How can a binder grip a helical surface where oily side chains lie intermixed with hydroxyls and charges? Covering the former is favorable, while stripping water from the latter has a cost. Our target is bacterial oligoendopeptidase F, possibly a single domain of it, and our binder is a nanobody.

Target: MENDIKKLDSFKGHLHTSSHTLLNCLLLEEELLMTLTKLYSYASLKESTDRTNPSIQANSSKISALWTKVHTALSFIHNEILIFGEGTIEKYLTEETKLEPFRKSLLEILQKRQHTLHPLQ

Starting nanobody: ELQLVESGGGLVQAGGSLTVSCAASGRTDSVYYYGWSRQAPGKERELVAVISDHGGIWYADTVKGRFTISRDNAKNTLYLQMNSLKPEDTAMYYCAAEVPGPRFIYYWGQGTQVTVSG

A model of the two together, with the target as the first chain:
Amino acid sequence: MENDIKKLDSFKGHLHTSSHTLLNCLLLEEELLMTLTKLYSYASLKESTDRTNPSIQANSSKISALWTKVHTALSFIHNEILIFGEGTIEKYLTEETKLEPFRKSLLEILQKRQHTLHPLQ
Amino acid sequence: ELQLVESGGGLVQAGGSLTVSCAASGRTDSVYYYGWSRQAPGKERELVAVISDHGGIWYADTVKGRFTISRDNAKNTLYLQMNSLKPEDTAMYYCAAEVPGPRFIYYWGQGTQVTVSG
């Protein structure tokens, strides 16, 4: 987990460089978030079976702190995609077929960009 | 509040196929991840498959290649297509959803029973 979080530093500021760079960053993001989802699922199952065990409660707090750390480290991805030039995401999707699973989320970020360029009061 | 309702369970012969569904209602626009878990008699609950809001998918090794998770965002419905079923797949199948907040919040459905005979 910690090594994967450190790998994110190499992507910061570089997502516009190529479709390959964006793909590798999104794959790392997916790996991190899937690991968190599995840890949360396990912790949730343990809490439901023994809520009085202090060790189980402490593990849930550690996992929540890890969630916050990971999501903070990932925040640059959304921000960098927001400043992509027009048409870049569609170009990347054409160049790199492995990006297709991410199409919907990438396009949703761009839709929010239209709303962000006209900020709500 | 988020509500999850599973359906589609039943009795099926070994080698057969079955699709279970999970209807989500309420605060569905906040869900990061949906998943399926199962609990066989006398066993701990295990995670089976997860699908993210951007379509990333994970499967447990015990079901990889036989099960397919999918979702229909317009209907807020999660599916688990189960092929080549084995008696060891017999379990109560639970839908789960993760919602972001100060802490991760997990919602679980009531479960739907899948029984594989033969």

All structures and outcomes here are computed by a prediction model, so real binding may differ. Residues are numbered sequentially, without an antibody scheme. Each mutant is built on and compared with the reference, the best design so far.

Problem: The model cannot place the starting nanobody reliably, so we have no contacts to consult. What does Ile57Asp, in its CDR2 loop, do?

Solution: Predicted binding is unchanged. Trading a hydrocarbon for an acid leaves the placement uncertain, and Ile57 stays.

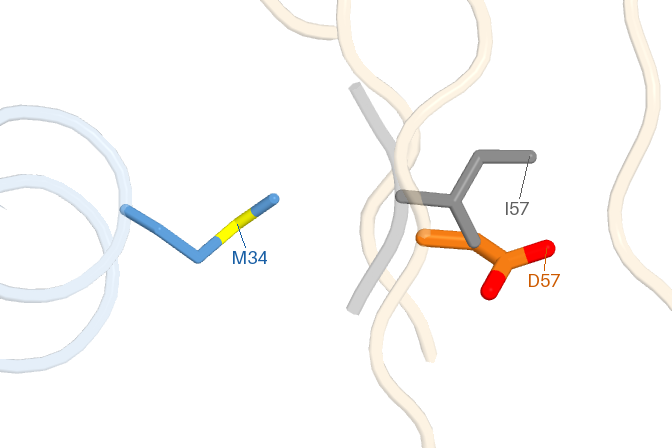
Ile57Asp near target Met34, with the old side chain gray, the new one orange and target residues blue. Here and below, any dashes link polar atoms that lie close in one sampled model; the text follows the consensus of the predictions, so the two can differ.

Problem: Phe104, in CDR3, likewise has no assignable partners. What follows from Phe104Met, which swaps a ring for a flexible chain?

Solution: The mutant is level with the reference by the score. It still lacks a dependable placement, and we keep Phe104.

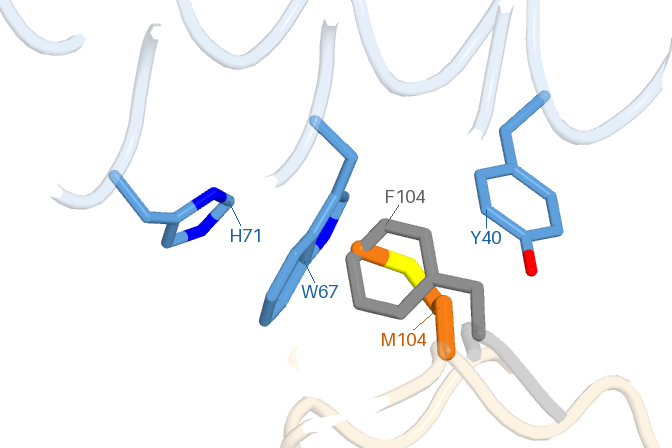
Phe104Met with target Tyr40, Trp67 and His71.

Problem: Still without contacts to guide us, what should we expect of Arg103Tyr + Phe104Pro, which removes a charge and constrains the CDR3 backbone?

Solution: Binding is about as likely as before, by the model. The docking remains unresolved, and neither edit is kept.

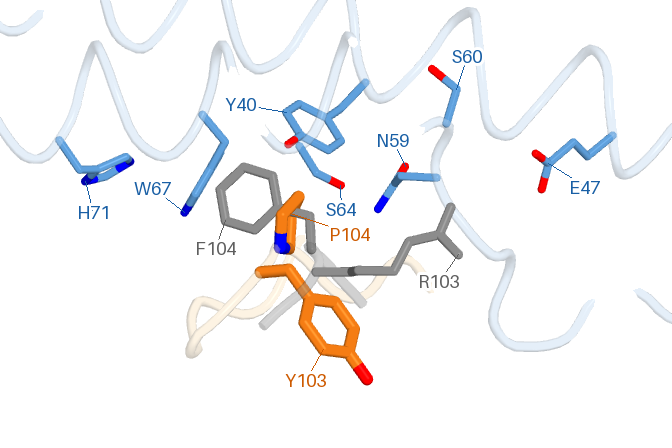
Arg103Tyr + Phe104Pro with target residues including Tyr40, Trp67 and His71.

Problem: Tyr33, in CDR1, has no established contacts either. Does deleting its hydroxyl with Tyr33Phe matter?

Solution: Predicted binding is improved, and this mutant becomes the reference. The nanobody now docks credibly, with Phe33 against target Leu33, Met34 and Thr37. This largely nonpolar patch probably suits a bare ring better than a hydroxyl needing a partner.

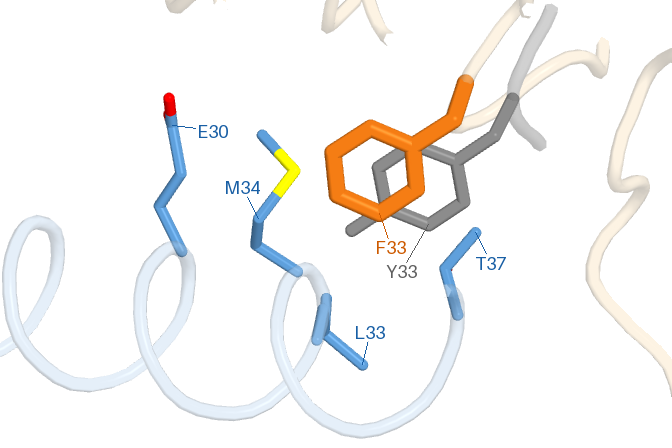
Tyr33Phe with target Glu30, Leu33, Met34 and Thr37.

Problem: Ser52, in CDR2, hydrogen-bonds to target Glu30. How does Ser52Glu fare?

Solution: It is far inferior by the score, and reliable docking disappears. A longer, negative side chain plausibly crowds and repels the target's carboxylate.

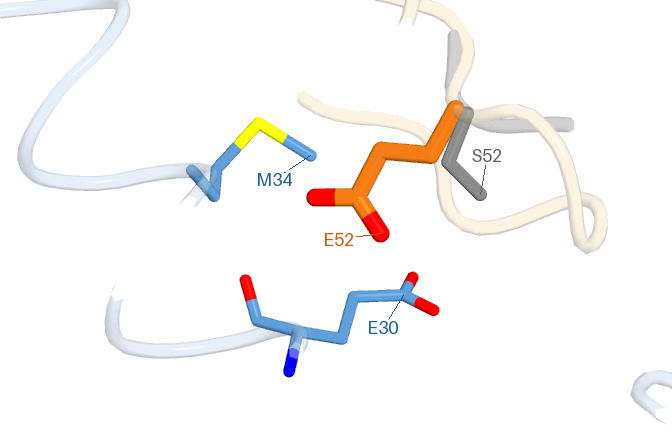
Ser52Glu laid onto the reference pose, with target Glu30 and Met34.

Problem: Binder Phe104 now rests against target Tyr40 and Trp67. What happens with Phe104Leu?

Solution: Predicted binding holds steady, so the reference stands. Leucine touches the same rings, suggesting that nonpolar bulk matters more here than aromaticity.

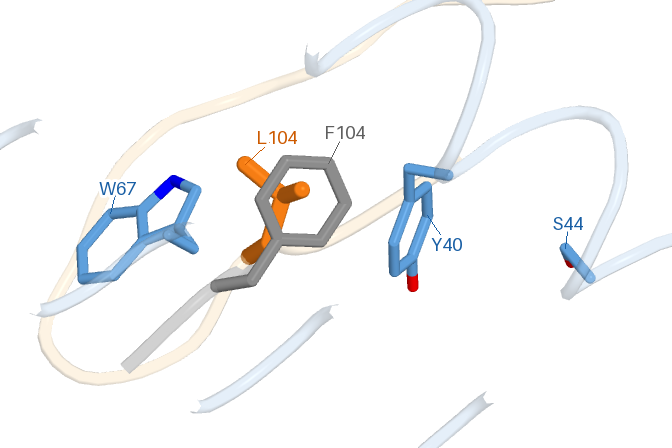
Phe104Leu with target Tyr40, Ser44 and Trp67.

Problem: Tyr106, in CDR3, only grazes target Ser41. What does Tyr106Phe change?

Solution: The mutant ties by the score and is set aside. Phe106 leans on target Tyr40, and the hydroxyl appears dispensable.

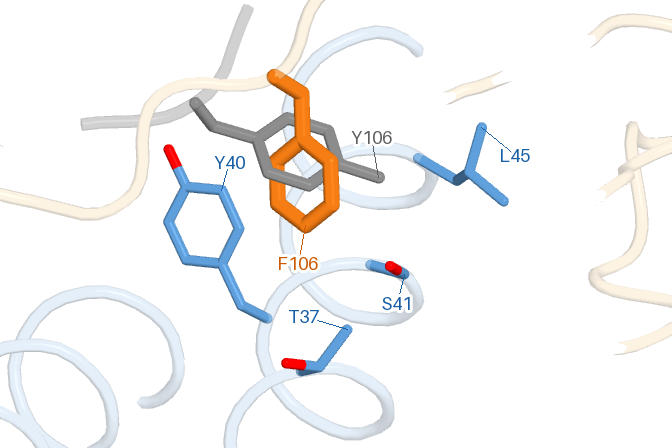
Tyr106Phe with target Thr37, Tyr40, Ser41 and Leu45.

Problem: Ser52Gly removes the side chain that hydrogen-bonds to target Glu30. What is your prediction?

Solution: Modelled binding is essentially unchanged, and Ser52 stays. Glycine just brushes target Glu30 and Met34, but the backbone of binder His54 gains a hydrogen bond to Glu30, which may compensate.

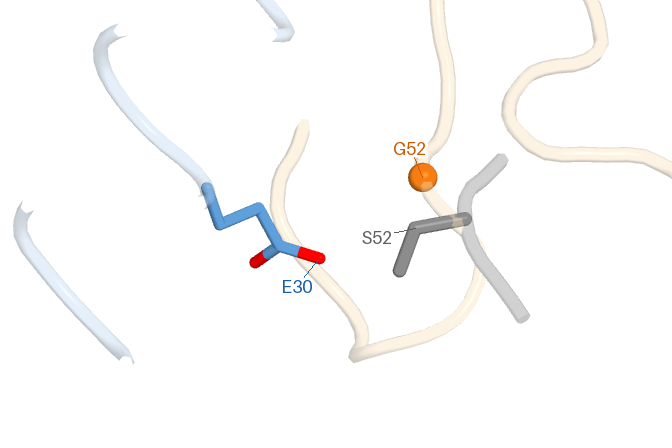
Ser52Gly with target Glu30.

Problem: Trp58, in CDR2, lies against target Lys38, while binder Tyr106 skims target Ser41. What about Trp58Arg + Tyr106Leu?

Solution: This mutant is far less likely to bind, by the model, and has no trustworthy placement. Replacing a broad ring with a positive charge beside lysine could be responsible, but neither edit is tested alone.

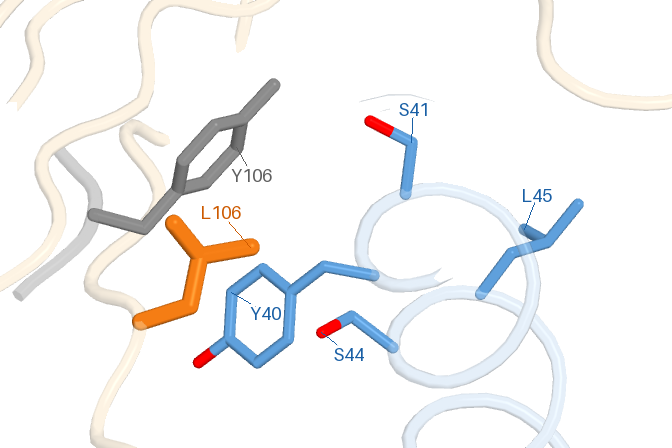
Tyr106Leu with target Tyr40, Ser41, Ser44 and Leu45.

Problem: Binder Phe104 meets target Tyr40 and Trp67, and binder Tyr106 scarcely reaches Ser41. How does Phe104Met + Tyr106Phe compare?

Solution: It is comparable by the score and is not adopted. Met104 keeps both partners and adds target Leu36, while Phe106 contacts Tyr40 and Ser41. Extra contacts need not mean tighter predicted binding.

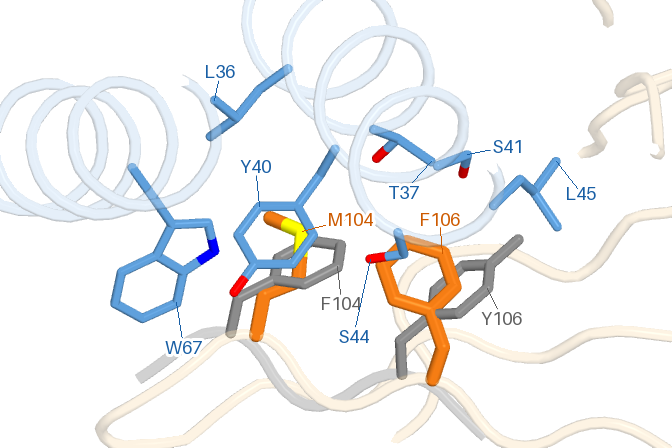
Phe104Met + Tyr106Phe with target residues including Leu36, Tyr40, Ser41 and Trp67.

Problem: His54, in CDR2, hydrogen-bonds to target Glu30 and Ser105 and nestles against target Pro101 and Phe102. What does His54Trp do?

Solution: It is predicted to destabilize the complex greatly, leaving no convincing arrangement. The larger indole probably cannot fit while reproducing histidine's hydrogen bonds.

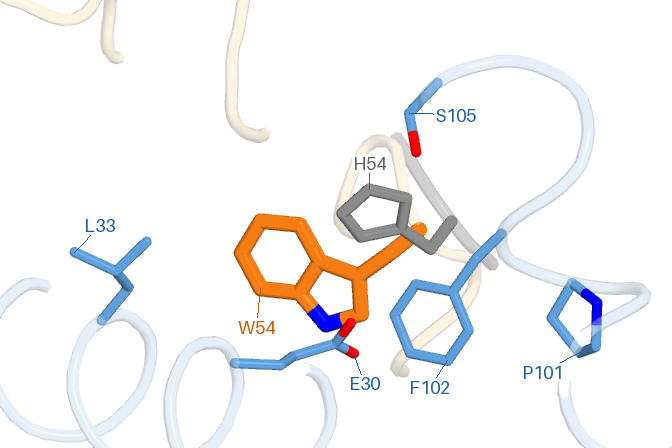
His54Trp laid onto the reference pose, with target Glu30, Leu33, Pro101, Phe102 and Ser105.

Problem: Glu98, in CDR3, hydrogen-bonds to target Thr37. What comes of Glu98Val?

Solution: The mutant is predicted to bind far more tightly and becomes the reference. Val98 sits against Thr37, and the nanobody shifts. Binder Tyr32 gains a hydrogen bond to target Glu30 and packing against Glu30 and Leu33, while binder Leu47 leaves target Ser41. Burying the glutamate's charge may cost more than its hydrogen bond repays, whereas valine suits threonine's methyl group. The shift may also contribute.

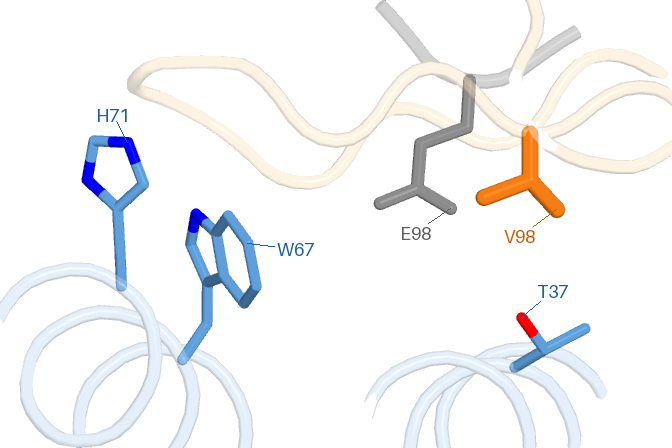
Glu98Val with target Thr37, Trp67 and His71.

Problem: Asp53, in CDR2, lightly touches target Pro101, and binder Tyr106 now covers target Thr37, Tyr40 and Ser41. Where does Asp53Gln + Tyr106Phe rank?

Solution: It is superior by the score, and both edits enter the reference. Gln53 has no persistent target partner and Phe106 keeps the same neighbors, so the contacts do not explain the gain. Tyr106Phe alone is neutral before the shift, but here we cannot apportion credit.

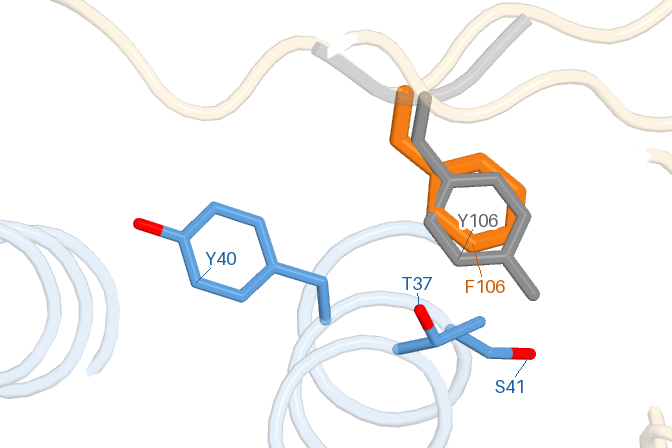
Tyr106Phe with target Thr37, Tyr40 and Ser41.

Problem: Binder His54 still bridges target Glu30 and Ser105, while binder Phe104 contacts target Leu36, Thr37, Tyr40 and Trp67. What does His54Tyr + Phe104Met bring?

Solution: Predicted binding is reduced. Tyr54 retains the Ser105 bond and packing with target Pro101 and Phe102 but loses the Glu30 bond, and Met104 loses Thr37. Elsewhere in the binder, Tyr32 loses its bond to Glu30, Phe33 its packing there, and Val98 its contact with Thr37. In return, binder Ser52 presses against Glu30, and the Gly101 backbone hydrogen-bonds to target His71. Since Met104 is tolerated in earlier mutants, disruption around Glu30 is the likelier cause, though unproven.

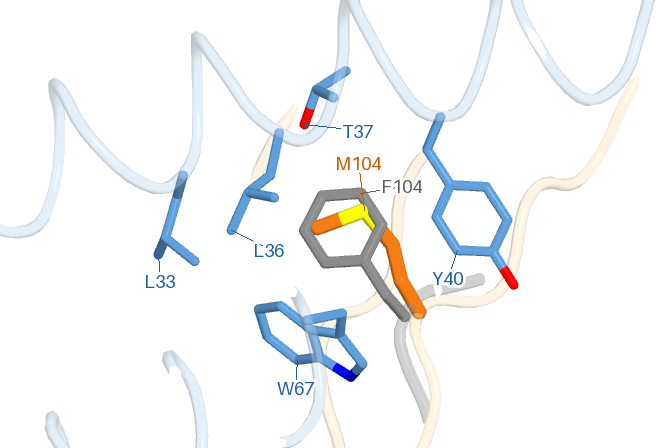
Phe104Met with target Leu33, Leu36, Thr37, Tyr40 and Trp67.

Problem: Binder Gln53 has no regular partner, and Phe104 lies among target Leu36, Thr37, Tyr40 and Trp67. What about Gln53Lys + Phe104Met?

Solution: The model finds binding about equally likely, and the reference stands. Lys53 grazes target Ser105, and Met104 keeps all but Thr37. Binder Phe33 and Trp108 lose contact with target Glu30 and Ser44, respectively, apparently at little net cost.

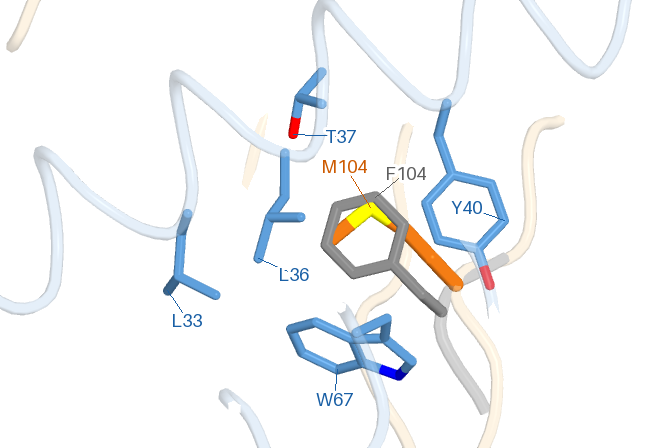
Phe104Met amid target Leu33, Leu36, Thr37, Tyr40 and Trp67.

Problem: Binder Phe106 spans target Thr37, Tyr40 and Ser41. What is the effect of Phe106Met?

Solution: Predicted binding is unchanged, and Phe106 stays. Methionine retains Tyr40 and Ser41, while binder Ser52 gains packing with target Glu30 and Trp108 leaves target Ser44. A ring seems optional here.

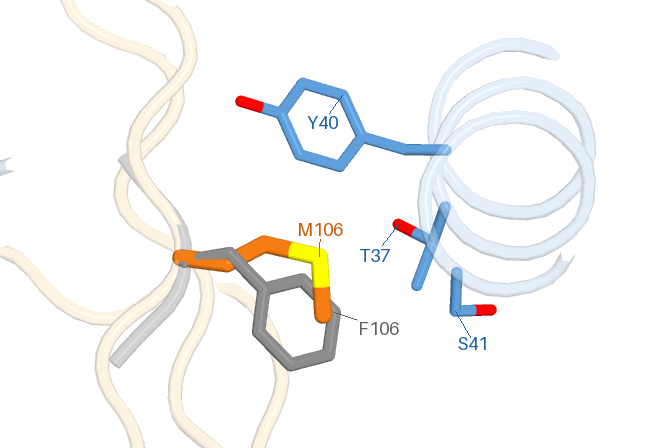
Phe106Met with target Thr37, Tyr40 and Ser41.

The best design overall carries Tyr33Phe + Asp53Gln + Glu98Val + Tyr106Phe. It is far superior to the start by the score, and its interface is confidently predicted.

Final nanobody: ELQLVESGGGLVQAGGSLTVSCAASGRTDSVYFYGWSRQAPGKERELVAVISQHGGIWYADTVKGRFTISRDNAKNTLYLQMNSLKPEDTAMYYCAAVVPGPRFIFYWGQGTQVTVSG

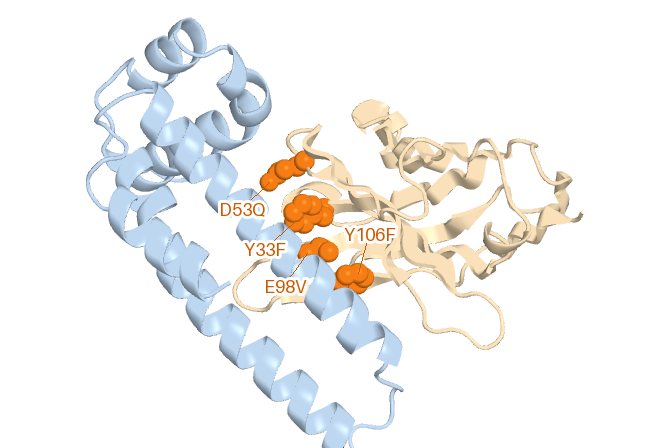
The final complex, target pale blue and binder pale orange, with side chains that differ from the start as orange spheres.

So what does this target want? The predictions favor nonpolar side chains along the helix bearing target Leu33, Met34, Thr37 and Tyr40: phenylalanine at binder position 33, valine at 98, and hydrophobic bulk at 104 and 106, where methionine also serves. Binder Trp58 covers target Met34 and Lys38, the CDR3 backbone hydrogen-bonds to target Trp67, and framework Glu44 forms a salt bridge with target Lys46.

Around target Glu30, the predictions favor hydrogen-bond donors, namely binder Tyr32 and His54, with a small residue at 52. They argue against glutamate at 52 or 98 and tryptophan at 54. Less certainly, because the evidence comes from paired edits, they also disfavor tyrosine at 54 and arginine at 58.